An arginine on one of the target's helices stood out at this site, ringed by acidic and nonpolar side chains from the binder. The target was a winged helix DNA-binding domain-containing protein from Micromonospora, and the binder an 85-residue minibinder. All structures and binding effects described here were computed, and none was measured at the bench.

Target sequence: MTHNPNSTIGDTLMQTTLGPEHVELLVAIRQGRVHSDPRYTRPDFEKLPDPPFGLRRAGRRLGPLMAARLVRLAEDADDRDGVRLYQLTERGEEVLAEALRQEAAANADDTTAVIGAGVPAGSAGA

Starting binder: SLYRMKELVERLDDVADAAGGRPSKRDKREINALLDEMEELPELAEAVKRYRRLAAGADPMNRAIALSNSIDTMEEIIEAEEAAQ

In silico complex, binder last:
Amino acid sequence: MTHNPNSTIGDTLMQTTLGPEHVELLVAIRQGRVHSDPRYTRPDFEKLPDPPFGLRRAGRRLGPLMAARLVRLAEDADDRDGVRLYQLTERGEEVLAEALRQEAAANADDTTAVIGAGVPAGSAGA
Amino acid sequence: SLYRMKELVERLDDVADAAGGRPSKRDKREINALLDEMEELPELAEAVKRYRRLAAGADPMNRAIALSNSIDTMEEIIEAEEAAQ
Repeated sequence: MTHNPNSTIGDTLMQTTLGPEHVELLVAIRQGRVHSDPRYTRPDFEKLPDPPFGLRRAGRRLGPLMAARLVRLAEDADDRDGVRLYQLTERGEEVLAEALRQEAAANADDTTAVIGAGVPAGSAGA
Repeated sequence: SLYRMKELVERLDDVADAAGGRPSKRDKREINALLDEMEELPELAEAVKRYRRLAAGADPMNRAIALSNSIDTMEEIIEAEEAAQ
């Protein structure tokens, strides 16, 4: 049985180059926190999950994900202003699941996290 | 100079956002001009050089991702510079 007609896994090297900001955006999309508001010239926003619960522009991060067909706009507008939520495609769900598995595996193997947790070297990062 | 770094990064972010991952020829010229200005700033120069190495030969999708990641790095540099003052 050779039932592998759409074996294009090699064409989706997108996962290997995604940075943490893109993975976090995929999570936000899965949580329904990313929308397109057509009343704005730059319509794409992420709702931040922590105080102060603001909006963050999402377009520069969304563009490549849309081009890679990992995300799409919902078919129907969410309200009368034409706002639409972003949704993961089936491919986007697969990519996110793999990224989260890799992160979870890395955390599970980190036996130094408890011992070294006290002192980041003053580099908080952004 | 901190204001200049912020201004240039904000403009680069705006161009990248508007391009939606598919920059026009005009967008590419503007991005390159902004990167040239940023490379003259010591604090941002290494990030610009790193982006250009990653973007060289990359397909359009990976180039857009690299640009987005580089903007995140530049924002982190600016935040660090602010904290040092």

That arginine, target Arg60, formed salt bridges with binder Asp13 on helix 1 and Asp72 and Glu75 on helix 4. Helix 1 also met the target's Arg42 and Arg57, while helix 4 reached a largely nonpolar patch around target Leu18, His22 and Pro64. Every mutation below was in the binder, and each design was made from and compared with the incumbent, the best design up to that point.

## Design 1: positions 65 and 71

This design had glutamate in place of Ile65, which lay against target Leu18, His22 and Pro64, and arginine in place of Ile71, which leaned on target Arg60. It was inferior by the score, and no reliable binding geometry emerged. Putting charge in a nonpolar patch and setting one arginine beside another were both plausible costs.

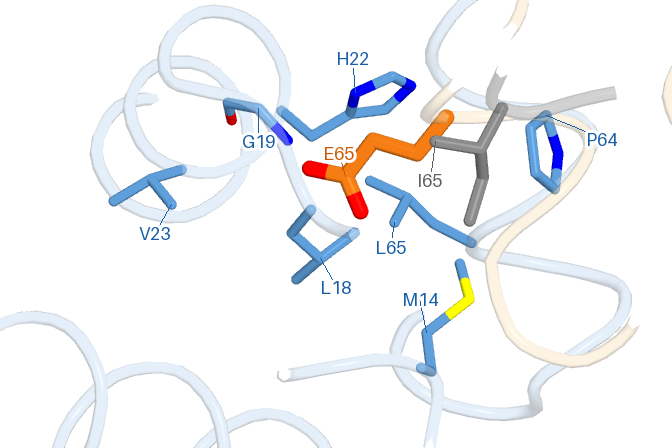
Glutamate in place of Ile65, overlaid on the earlier pose near target Leu18, His22 and Pro64, with the old side chain gray, the new one orange and target residues blue. Each close-up shows one of several predicted models, with close polar atoms joined by dashes; the text goes by what most predictions agree on, which may be fewer bonds.

## Design 2: positions 71 and 76

Glutamate in place of Ile71, the neighbor of target Arg60, came with isoleucine in place of Glu76, which had no consistent partner. Predicted affinity decreased, and the binder could not be placed with confidence. An acid near arginine can look attractive, but Arg60 already had acidic partners and may have been better served by nonpolar packing.

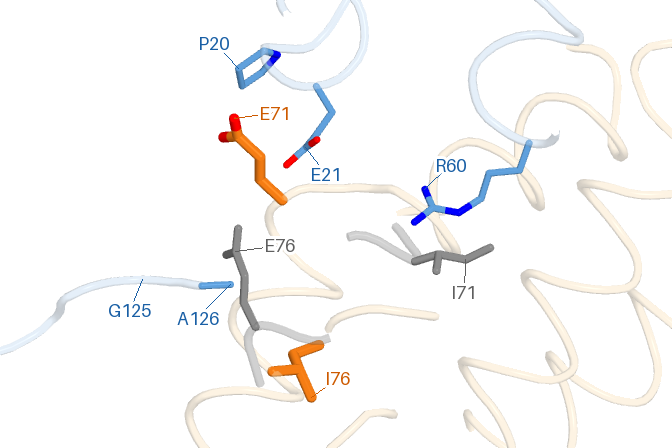
Glutamate in place of Ile71 and isoleucine in place of Glu76, overlaid on the earlier pose with target Glu21 and Arg60.

## Design 3: positions 69 and 79

Leucine went in place of Asn69, which grazed target Thr17, Gly19 and His22, and tyrosine in place of Glu79, which made no lasting contact. The pair was computed to be unfavorable. The pose was uncertain, so contacts offered no explanation, though losing the polar amide at 69 may have mattered.

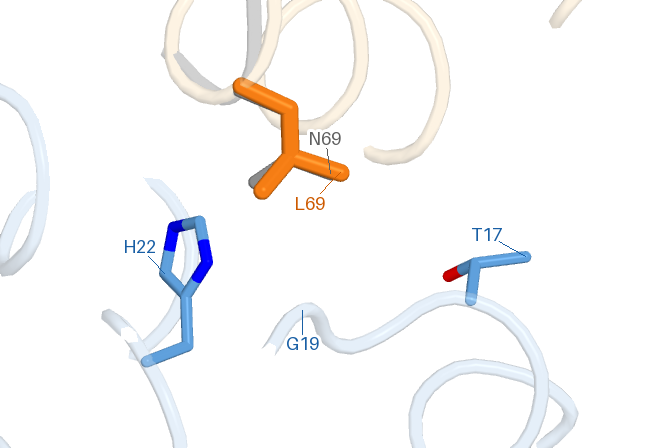
Leucine in place of Asn69, overlaid on the earlier pose beside target Thr17, Gly19 and His22.

## Design 4: positions 17 and 76

The mutations were glutamine in place of Asp17, which rested on target Arg42 and Gly59, and methionine in place of the unengaged Glu76. Computed binding went down. No dependable pose was found, but removing negative charge from a binder facing several arginines was a possible cause.

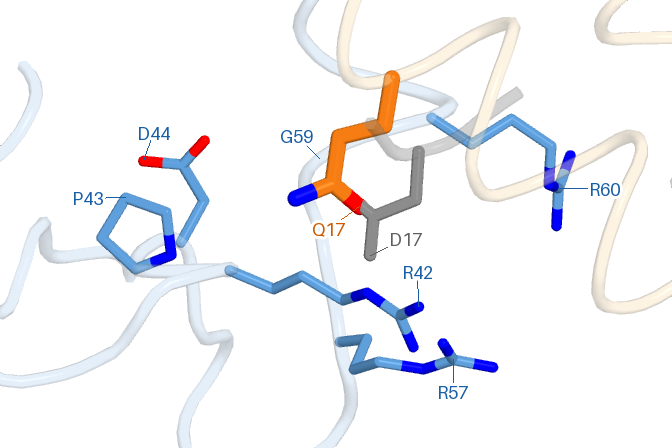
Glutamine in place of Asp17, with target Arg42, Arg57, Gly59 and Arg60.

## Design 5: positions 65 and 76

Phenylalanine in place of Ile65 changed the side chain facing target Leu18, His22 and Pro64, and glutamine in place of Glu76 changed one with no regular contact. Predicted affinity increased greatly, and this design became the incumbent.

The ring kept the isoleucine's partners and also reached target Thr17, Leu65 and Ala68. Elsewhere, binder Asn69 gained a hydrogen bond to the backbone of target Thr17, binder Met61 met target Leu13, and binder Asp13 settled against target Arg60. Gln76 remained unengaged, so fuller coverage of the nonpolar patch was the likelier explanation, although neither mutation was tried alone.

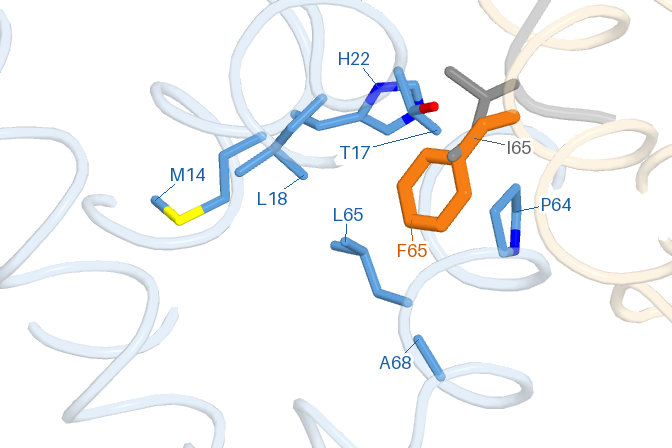
Phenylalanine in place of Ile65, among target Thr17, Leu18, His22, Pro64, Leu65 and Ala68.

## Design 6: positions 20 and 61

This design put threonine in place of Gly20, a loop residue that brushed target Gly63, and valine in place of Met61, which touched target Leu13 and Ala68. The modelled interface improved, and both mutations were carried forward in the new incumbent.

Thr20 still only skimmed Gly63, while Val61 sat against target Ala67 and Ala68. A compact side chain may have suited those small alanines better than flexible methionine, but an effect of the loop could not be excluded.

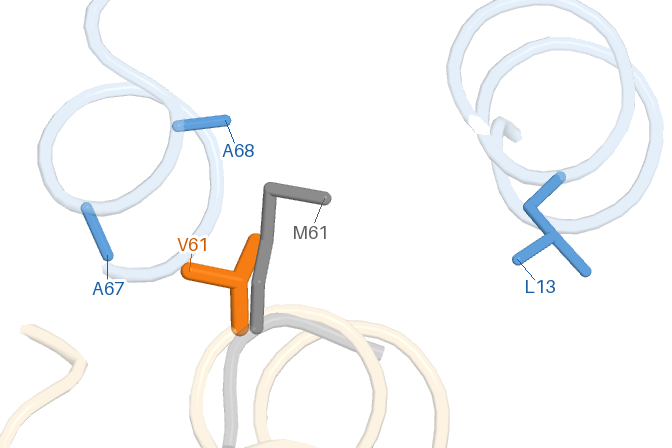
Valine in place of Met61, with target Leu13, Ala67 and Ala68.

## Design 7: positions 13 and 16

Asparagine in place of Asp13 and serine in place of Ala16 altered residues lying against target Arg60, with which the aspartate also formed a salt bridge. Computed binding went down sharply.

Ser16 kept its contact, but Asn13 offered only a hydrogen bond. Binder Asp17 gained a salt bridge to target Arg42, while binder Asp14 lost its bridge to target Arg57. A neutral amide was probably a poor substitute for charge beside Arg60, though the serine may have contributed.

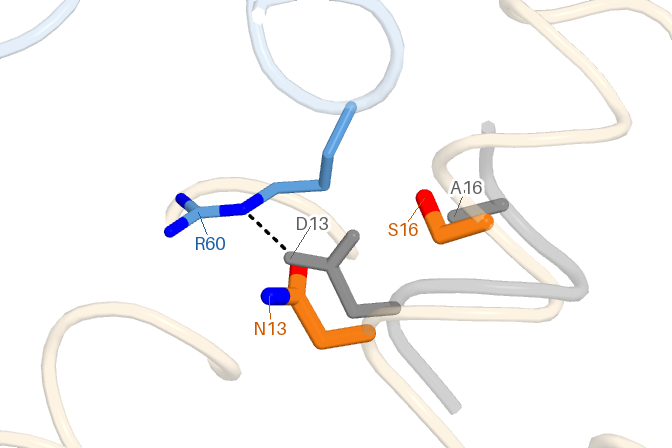
Asparagine in place of Asp13 and serine in place of Ala16, beside target Arg60.

## Design 8: positions 64 and 68

Phenylalanine went in place of Ala64, which sat on target Pro64, and leucine in place of Ser68, which hydrogen-bonded to target His22 and Arg60. The result was far inferior by the score and had no trustworthy pose. Both new side chains may have been too bulky for this close approach, and leucine also lacked serine's hydroxyl.

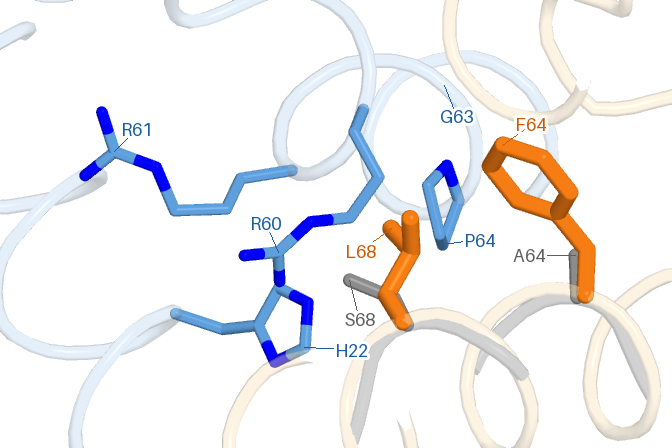
Phenylalanine in place of Ala64 and leucine in place of Ser68, overlaid on the earlier pose near target His22, Arg60 and Pro64.

## Design 9: positions 64 and 69

Serine in place of Ala64, next to target Pro64, was paired with tyrosine in place of Asn69, which hydrogen-bonded to target His22 and the Thr17 backbone. Predicted affinity decreased steeply, and the binder's placement was unresolved. Tyrosine probably could not reproduce the short amide's bonds, and serine may have been a poorer match for the nonpolar proline ring.

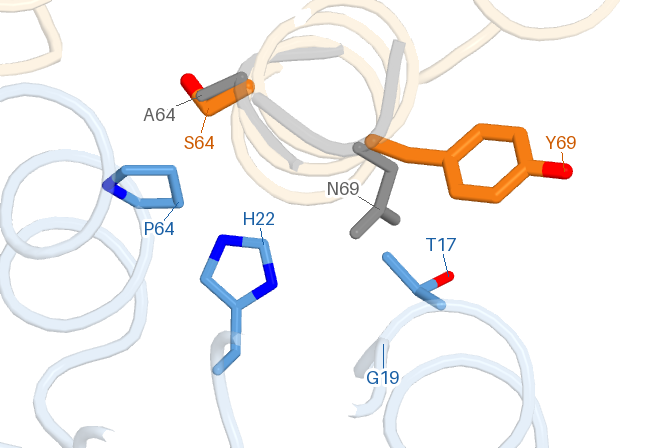
Serine in place of Ala64 and tyrosine in place of Asn69, overlaid on the earlier pose near target Thr17, His22 and Pro64.

## Design 10: positions 64 and 68

Here the binder had tryptophan in place of Ala64, which touched target Pro64, and histidine in place of Ser68, the partner of target His22 and Arg60. The combination was computed to be strongly unfavorable.

Trp64 reached nothing beyond Pro64, whereas His68 hydrogen-bonded to target Glu21, His22 and Arg60 and pressed on Arg61. However, the binder shifted, separating its Phe65 from target Thr17 and breaking the bridge from its Asp14 to target Arg57. The added bulk seemingly bought local contacts at the expense of overall fit.

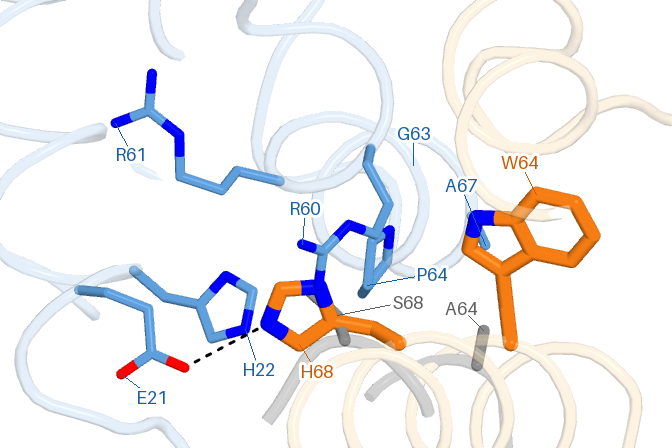
Tryptophan in place of Ala64 and histidine in place of Ser68, with target Glu21, His22, Arg60, Arg61 and Pro64.

## Design 11: positions 17 and 65

Alanine went in place of Asp17, which contacted target Arg42, Gly59 and Arg60, and valine in place of Phe65, which spanned the nonpolar patch. The modelled interface deteriorated badly.

Ala17 retained only target Gly59, and Val65 only target Thr17 and Pro64. Target Arg60 also lost its contact with binder Ala16 and a hydrogen bond with binder Ser68. Both replacements were probably too short to cover their surfaces.

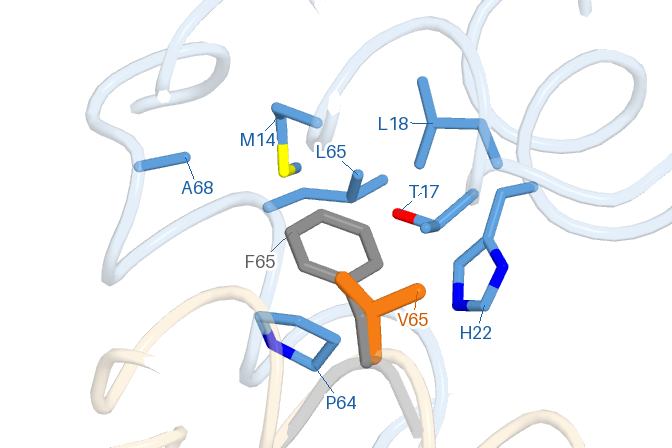
Valine in place of Phe65, among target Thr17, Leu18, His22, Pro64, Leu65 and Ala68.

## Design 12: positions 17 and 69

Arginine in place of Asp17, beside target Arg42, Gly59 and Arg60, accompanied threonine in place of Asn69, the partner of target Thr17 and His22. Computed binding went down a long way, with no convincing pose. Repulsion among the arginines was a likely cost, and threonine may have been too short for asparagine's hydrogen bonds.

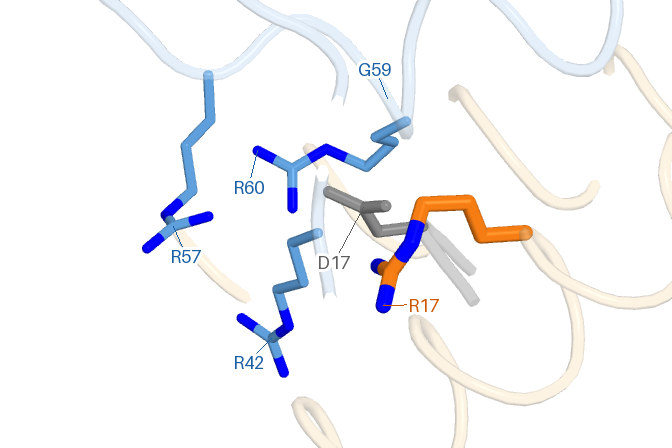
Arginine in place of Asp17, with target Arg42, Arg57, Gly59 and Arg60.

## Design 13: positions 13 and 69

This design carried glutamate in place of Asp13, which bridged to target Arg60, and arginine in place of Asn69, which bonded to target Thr17 and His22. By the score it was markedly inferior.

Glu13 kept the salt bridge. Arg69 kept the bond to the Thr17 backbone and lay against target Gly19 and His22, but made no hydrogen bond to the histidine. Binder Asp72 and Asp14 lost their bridges to target Arg60 and Arg57, respectively, which perhaps outweighed a new one between binder Asp17 and target Arg42.

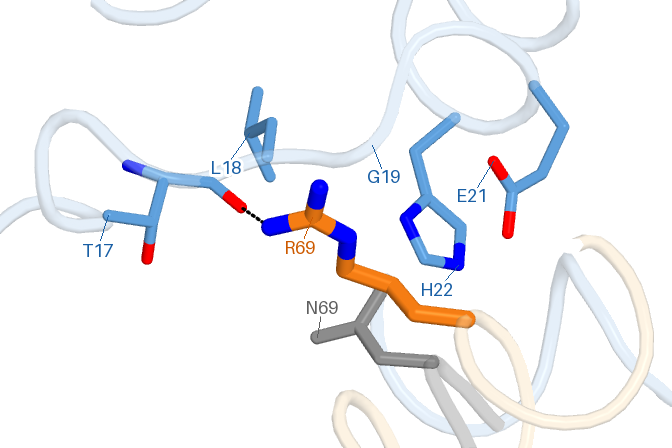
Arginine in place of Asn69, near target Thr17, Gly19 and His22.

## Design 14: positions 68 and 71

Asparagine went in place of both Ser68, which hydrogen-bonded to target His22 and Arg60, and Ile71, which flanked that arginine. Predicted affinity decreased substantially.

Asn71 still touched Arg60. Asn68 met target Pro64 but, of serine's hydrogen bonds, kept only the backbone one to Arg60. The binder moved, and its Phe65 lost target Thr17. Even modest growth at 68 may have been too much, though added polarity at 71 could also have hurt.

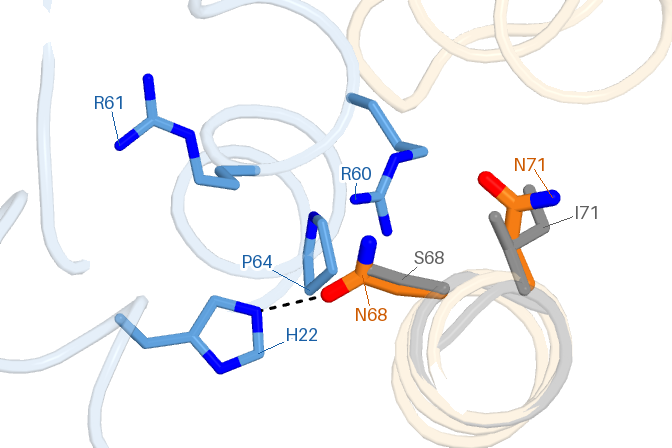
Asparagine in place of Ser68 and Ile71, with the old binder overlaid on the new pose near target His22, Arg60 and Pro64.

## Design 15: positions 65 and 69

Serine in place of Phe65, the ring on the nonpolar patch, came with tyrosine in place of Asn69, which bonded to target Thr17 and His22. Together they were computed to be highly unfavorable. No clear binding mode emerged, but serine presumably left the patch uncovered, and tyrosine may have disrupted the neighboring hydrogen bonds.

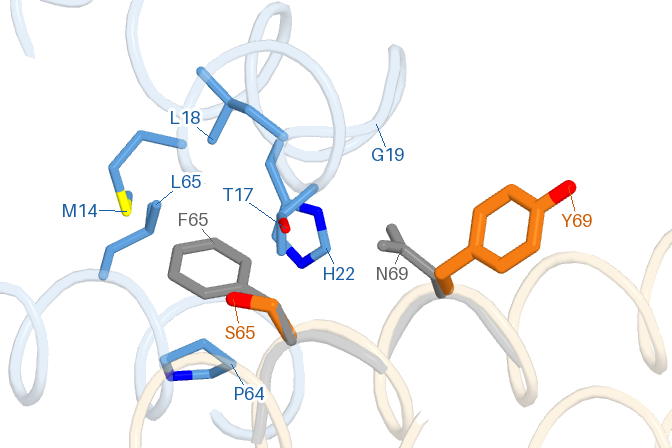
Serine in place of Phe65 and tyrosine in place of Asn69, overlaid on the earlier pose near target Thr17, Leu18, His22 and Pro64.

## Design 16: positions 14 and 20

Tyrosine went in place of Asp14, which bridged to target Arg42 and Arg57, and aspartate in place of Thr20, which grazed target Gly63. Computed binding was essentially unchanged, and the incumbent stayed.

Tyr14 lay against Arg42 without either salt bridge, and Asp20 remained peripheral. Binder Asp13 and Asp17 both picked up bridges to Arg42, which may have compensated.

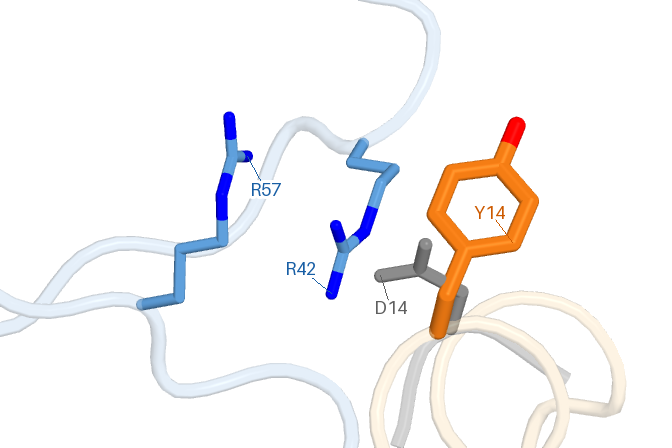
Tyrosine in place of Asp14, with target Arg42 and Arg57.

## What the predictions favored

The best overall was design 6, far superior to the start by the score and with a confidently modelled interface. It carried threonine in place of Gly20, valine in place of Met61, phenylalanine in place of Ile65 and glutamine in place of Glu76.

Final binder: SLYRMKELVERLDDVADAATGRPSKRDKREINALLDEMEELPELAEAVKRYRRLAAGADPVNRAFALSNSIDTMEQIIEAEEAAQ

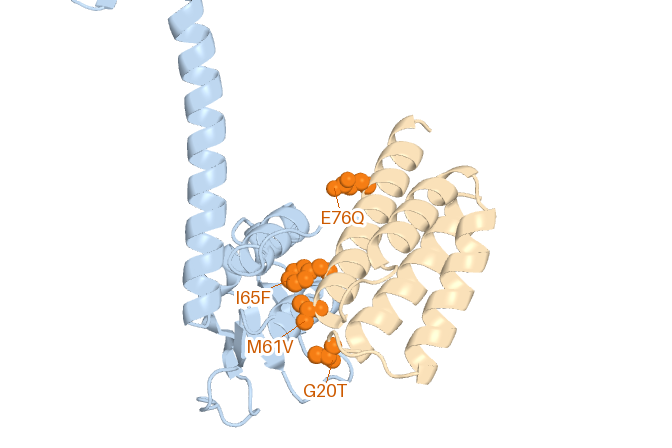
The whole final complex, with the target pale blue, the binder pale orange and side chains that differ from the start as orange spheres.

Because mutations came in pairs, preferences at single positions remained inferences. On binder helix 4, the predictions favored a broad aromatic side chain at 65 for the target's nonpolar patch, with compact nonpolar residues at 61 and 64. Beside these they favored the short hydrogen-bonding Ser68 and Asn69, which together engaged target Thr17, His22 and Arg60.

Around target Arg60, the favored binder combined an acid at 13 with nonpolar packing from Ala16 and Ile71, plus salt bridges from Asp72 and Glu75, which were never varied. Aspartate was also preferred at binder position 17, whereas 14 appeared more tolerant. The predictions argued against bulk at 64 and 68, small or charged residues at 65, replacing Asn69, polar residues at 71, and removing or reversing the negative charge at 13 or 17.